# Side-chain replacements in a nanobody against holo-[acyl-carrier-protein] synthase

The site on holo-[acyl-carrier-protein] synthase from Vibrio cholerae serotype O1 posed a mixed chemical problem. A helix lay beside exposed strands, presenting nonpolar side chains, backbone groups and charges close together. A binder had to cover the nonpolar surface while replacing the hydrogen bonds that nearby polar groups would otherwise make with water.

Target sequence: MIVGLGTDIAEIERVEKALARSGENFARRILTDSELEQFHASKQQGRFLAKRFAAKEAASKALGTGIAQGVTFHDFTISHDKLGKPLLILSGQAAELASQLQVENIHLSISDERHYAMATVILERR

Starting nanobody: QVQLQESGGGLVQAGGSLRLSCAASGSSVTFIQTDWDRQAPGKQRELVATITLSGSTNYADSVKGRFTISRDNAKNTVYLQMNSLKPEDTAVYYCNAASGYIGGRRKHYWGQGTQVTVSS

This is the structural model for those sequences.
Amino acid sequence: MIVGLGTDIAEIERVEKALARSGENFARRILTDSELEQFHASKQQGRFLAKRFAAKEAASKALGTGIAQGVTFHDFTISHDKLGKPLLILSGQAAELASQLQVENIHLSISDERHYAMATVILERR
Amino acid sequence: QVQLQESGGGLVQAGGSLRLSCAASGSSVTFIQTDWDRQAPGKQRELVATITLSGSTNYADSVKGRFTISRDNAKNTVYLQMNSLKPEDTAVYYCNAASGYIGGRRKHYWGQGTQVTVSS
């Protein structure tokens, strides 16, 4: 049973401009410590950050709050399985809300093109 | 590998008390919810008590005011204090816990159960 759906699209150029203005502080607002390690190793940092931003915005929308009401960007971590499929890890307030919705599975899909990154999140309960 | 182990069951007279423990061993895992269930012979398993990561609790009507669920985070252990026990409380008591959302899903863990017998 689907109990939440969220989607978000981010313009990569907007993210690159924000990164240029605010430096690593902008990335730290969005990324967890483990993600920041990957960000520093990325050859396309703006695209990396745009994808994570879109994924976390989509996840927060699926929860029904957006990035608000105690839900922060750091409540979300994106990892990957052996095949490179993105996986969403929840912590903090985001995990608490997902538990209240009785979420069992979280589905995350990320796409990007030359100018945009997009993410979709589905929250599934039994 | 995380394993849950219940302890503290046994035989007790009606009106007595027991404290059950549910201890987690193996990998360090943060649980977002831990439940105590019970199953009497010939009956369906029923939820007895719940404690969440935030400390919110919930109880079955049949045990409200008599049972208290609590958690010691330092020991990674959840307790069920059972007071004013009745013969109807006789059952196998199971703890079960859910992890946070690691790898895109909620993972569930179960213990093997501990017998509580309340004699009249």

All structures and outcomes here came from computational prediction, and none was measured. Numbering ran sequentially along each chain rather than by an antibody scheme. Replacements were always in the binder, and each mutant was compared with the parent sequence, the best design up to that point.

In the starting model, binder Y101 in CDR3 lay against target L90, A95, A98, S99, V103 and I106. Binder G104 and R106 made backbone hydrogen bonds with the target strands, while binder S54 and H108 hydrogen-bonded to target E96 and E104, respectively.

## G103A/R106Y

This CDR3 pair was predicted to diminish binding sharply. Binder G103 had only grazed target L87, L88 and I89, whereas R106 had packed against target E104 and paired with its backbone. The mutant could not be placed reliably, and neither replacement could be singled out.

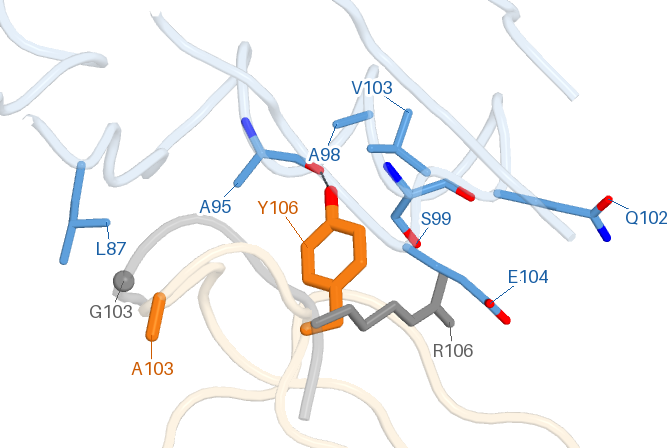
Binder G103A/R106Y near target L87, S99 and E104, with old side chains in gray, new ones in orange and target residues in blue. Throughout, dashed lines are the polar contacts of just the one model drawn; the text follows the consensus of the predictions, so the two can differ.

## R106H

With R106H alone, predicted affinity was much lower, and no dependable complex emerged. A rigid ring may have fitted poorly where arginine had lain along target E104.

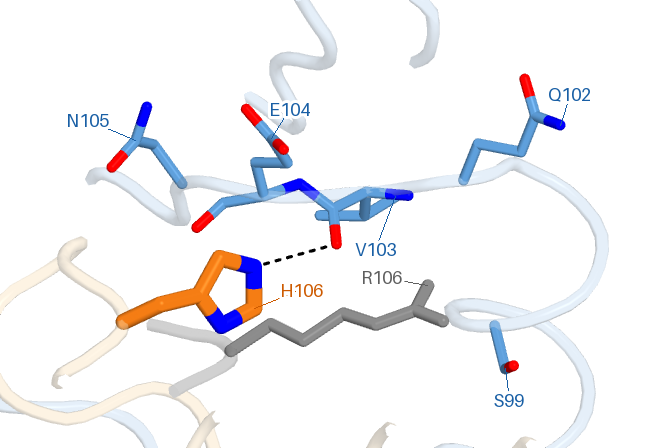
Binder R106H near target S99, V103 and E104.

## I102L/G103T/R105S

The calculation strongly disfavored I102L/G103T/R105S. Binder I102 and G103 had skimmed the strand around target I89, and R105 had rested on target N105. The mutant's position was uncertain, leaving the cause unresolved.

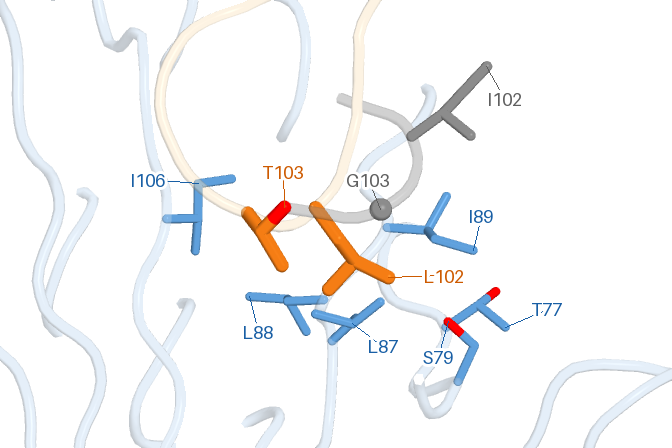
Binder I102L/G103T, laid onto the parent's pose, near target L87, L88 and I89.

## Y101L/G103K/R106T

This triple mutant was far less likely to bind, by the model, and had no well-defined orientation. Leucine lacked the ring and hydroxyl of binder Y101, which had packed between helix and strands and hydrogen-bonded to the backbone of target A98, S99 and V103. That loss was a plausible cause, but the other replacements could have contributed.

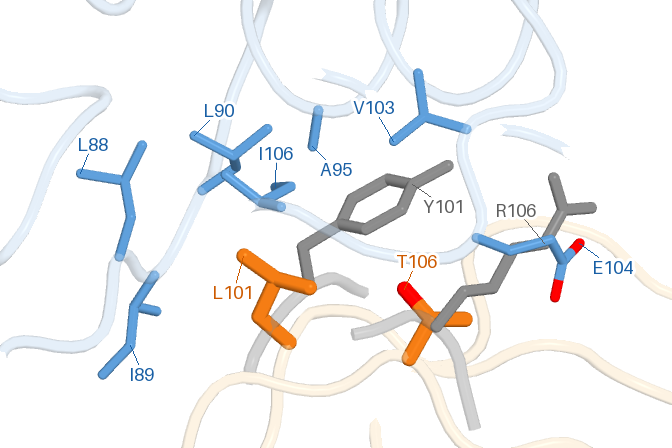
Binder Y101L/R106T, laid onto the parent's pose, near target L90, A95, V103 and E104.

## R106K

R106K was predicted to boost binding. Lysine kept arginine's backbone pairing with target E104, added a salt bridge to it and hydrogen-bonded to target S99. In CDR1, binder I32 gained packing on target A95, and Q33 a hydrogen bond to target S99. The slimmer side chain may have let the loops settle closer. This mutant became the parent sequence.

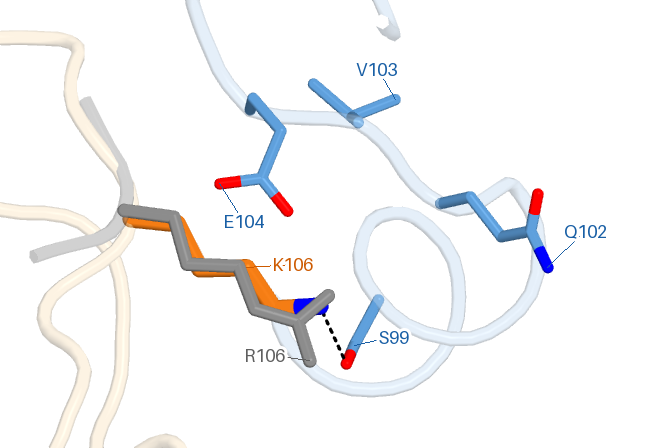
Binder R106K near target S99 and E104.

## R105L

R105L was expected to make a much weaker binder. Binder R105 had only brushed target E104 and N105 in the parent, so its contacts did not explain why the leucine mutant lacked a reliable placement.

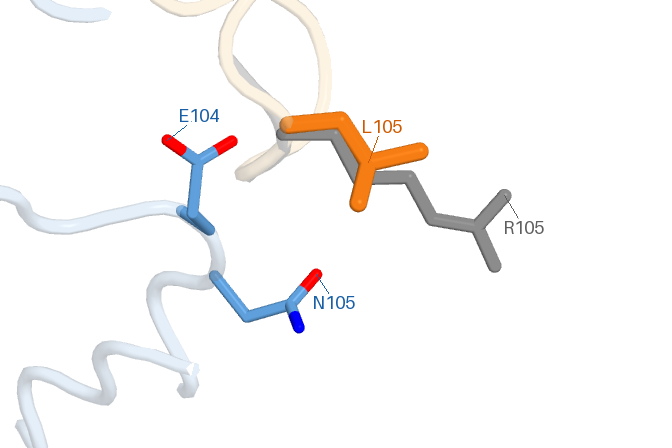
Binder R105L near target E104 and N105.

## Q33E/R105K/H108E

Predicted affinity fell steeply with Q33E/R105K/H108E, and no credible complex formed. Binder Q33 had hydrogen-bonded to target S99, and H108 to target E104. Placing a carboxylate near E104 may have caused repulsion, although this was not tested separately.

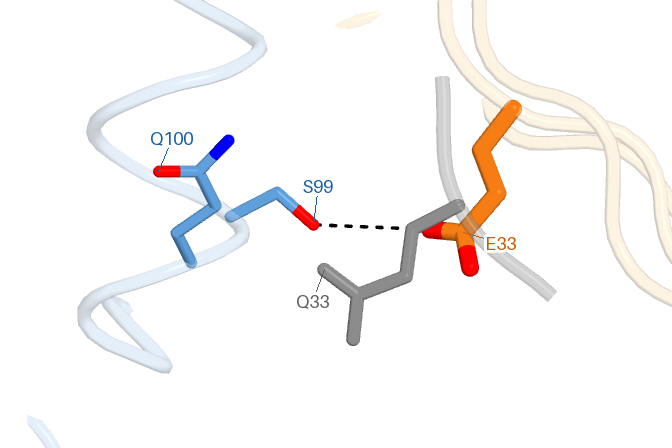
Binder Q33E near target S99 and Q100.

## H108R

The calculation favored H108R, at the end of CDR3. Histidine's hydrogen bond to target E104 gave way to a salt bridge. Arginine also approached the like-charged target R126, but binder D35 and D37 formed salt bridges with that residue, probably offsetting the repulsion. Binder I32 lost its helix packing and K106 its hydrogen bond to target S99, while T52 gained packing on target S99. H108R was carried forward.

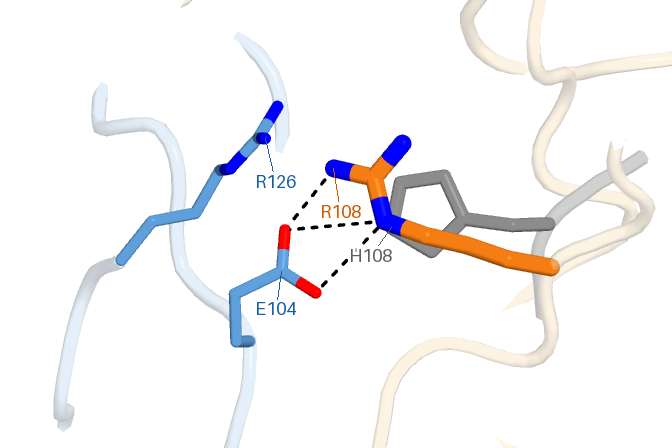
Binder H108R near target E104 and R126.

## S56N

S56N in CDR2 was predicted to diminish binding. Serine had packed against target Q100, which asparagine scarcely reached. Binder I32 regained its helix contacts, but the salt bridges from binder D35 and D37 to target R126 disappeared, suggesting an unfavorable shift of the interface.

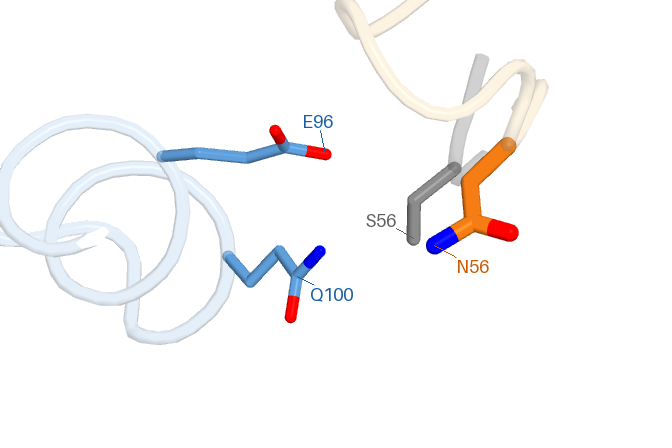
Binder S56N near target E96 and Q100.

## L53I/S54E

This CDR2 pair was much less likely to bind, by the model. Binder S54 had hydrogen-bonded to target E96, and glutamate instead put a like charge beside it. New contacts from binder I53 to target E96 and from E54 to target Q100 did not compensate. Binder T52 also lost its hydrogen bond to target E96. Repulsion was a likely explanation, though S54E was not isolated.

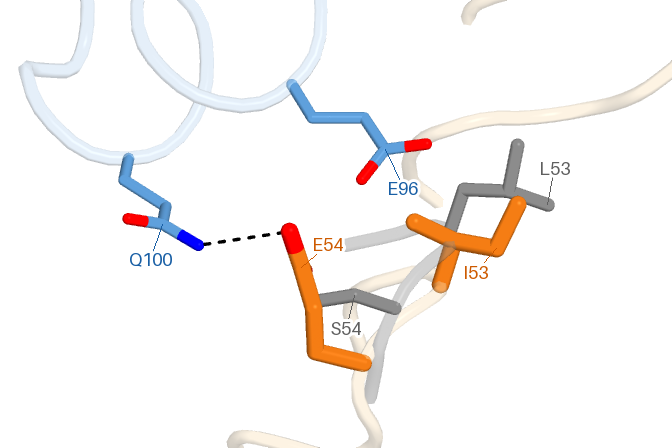
Binder L53I/S54E near target E96 and Q100.

## Q33S/T52H/Y101F

Q33S/T52H/Y101F had lower predicted affinity. Binder S33 lost glutamine's hydrogen bond to target S99, while H52 bonded to S99 in place of threonine's partner, target E96. Binder F101 retained packing on target V103 and I106 but lost tyrosine's hydrogen bonds and helix contacts, and binder G104 no longer paired with target L88. The hydroxyl may have held the ring and loop in place, but the effects could not be separated.

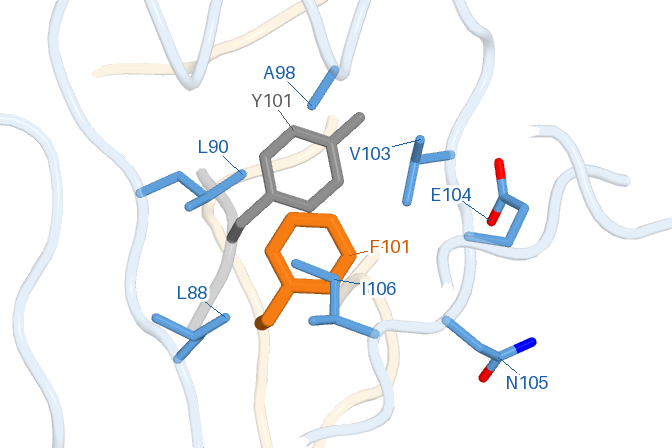
Binder Y101F near target L90, A98, V103 and I106.

## S56N/K106A/K107Q

This combination was expected to be a stronger binder and became the parent sequence. Binder A106 gave up lysine's salt bridge to target E104 but kept the backbone pairing and packing, so a charge there appeared dispensable. Binder position 107 made no lasting contact before or after, and N56 only grazed target E96 and Q100. Binder I32 returned to target A95 and S99, and Q33 gained a hydrogen bond to the target S99 backbone. Since S56N alone had been disfavored, the gain probably depended on one or both CDR3 replacements.

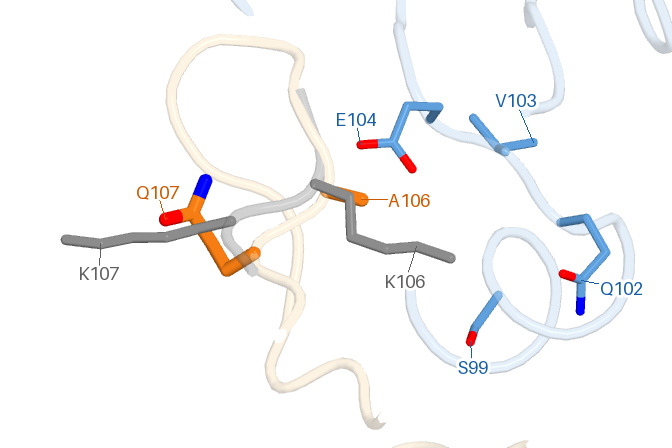
Binder K106A/K107Q near target S99, V103 and E104.

## L53K/A98N

Predicted affinity was higher with L53K/A98N, and both replacements were kept. In CDR3, binder N98 hydrogen-bonded to target S99, which alanine had hardly reached. Binder K53, like leucine, only skimmed target E96. The new hydrogen bond or longer-range attraction to E96 could have contributed.

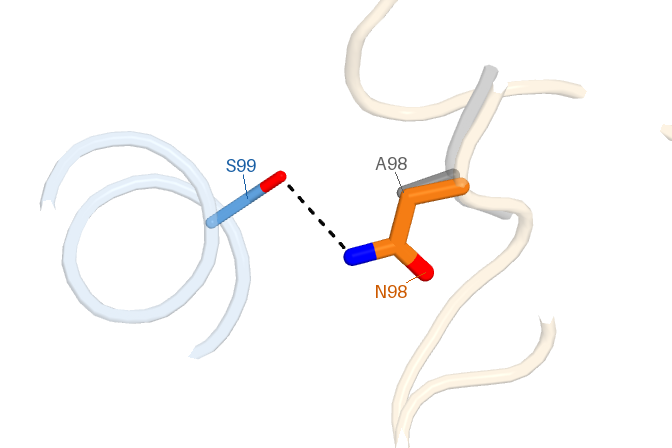
Binder A98N near target S99.

## G103K/R105K

G103K/R105K left predicted affinity essentially unchanged and was not retained. Binder K103 added packing on target L87 and a backbone hydrogen bond to target L88, while K105 remained as peripheral as arginine. Binder R45 came near the like-charged target R126, possibly cancelling any gain. Both lysines were thus tolerated here, despite having appeared in disfavored combinations.

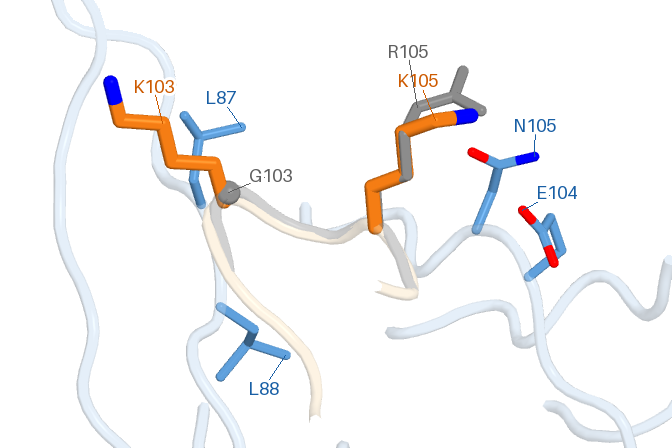
Binder G103K/R105K near target L87, L88, E104 and N105.

## T52Y

T52Y was strongly disfavored by the calculation. Tyrosine still packed on target Q100 but lost threonine's hydrogen bond to target E96. Hydrogen bonds from binder Q33 to target S99 and Q100, and from binder D35 to target Q102, also vanished. The bulky ring may have pushed CDR1 away from the helix.

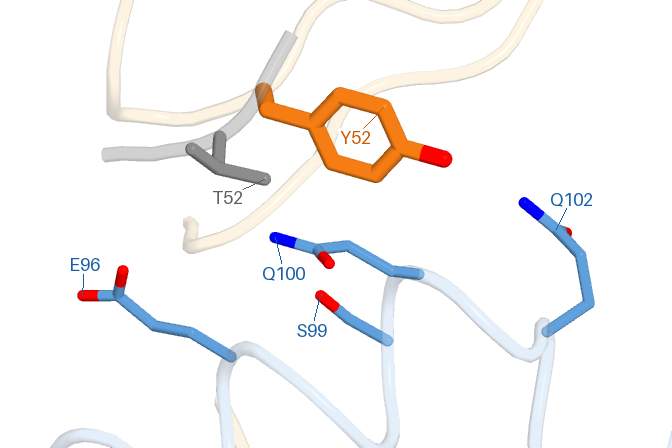
Binder T52Y near target E96, S99, Q100 and Q102.

## The resulting design and the target's preferences

The best design carried L53K/S56N/A98N/R106A/K107Q/H108R. It was expected to be a far stronger binder than the starting nanobody, and its interface was modelled with confidence.

Final sequence: QVQLQESGGGLVQAGGSLRLSCAASGSSVTFIQTDWDRQAPGKQRELVATITKSGNTNYADSVKGRFTISRDNAKNTVYLQMNSLKPEDTAVYYCNANSGYIGGRAQRYWGQGTQVTVSS

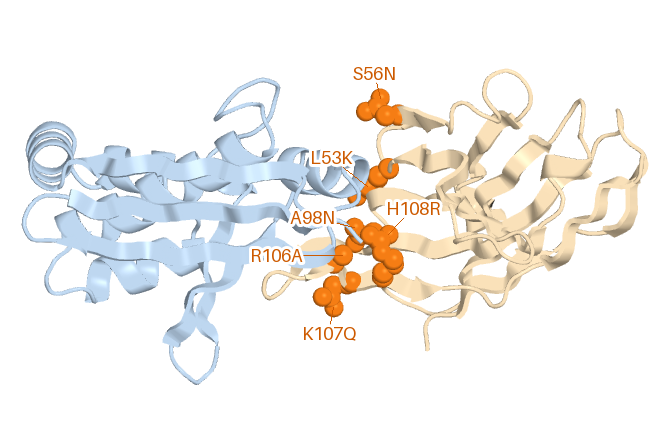
The final complex, with the target in pale blue, the binder in pale orange and side chains that differ from the start as orange spheres.

The predictions favored a CDR3 that combined tyrosine at binder position 101, between the target helix and strands, with backbone pairing from binder G104 to target L88 and I106 and from binder position 106 to target E104. Lysine or alanine suited position 106, whereas designs with a ring there fared poorly. Arginine at binder position 108 complemented target E104, and binder D35 and D37 complemented target R126.

Along the helix, the model favored small hydroxyl side chains at binder positions 52 and 54 for target E96, amides at 33 and 98 for target S99, and isoleucine at 32 against target A95. The calculations argued against a ring at binder position 52 and leucine at 105. On the weaker evidence of combined replacements, they also argued against giving up Y101 or placing acidic side chains opposite target E96 or E104.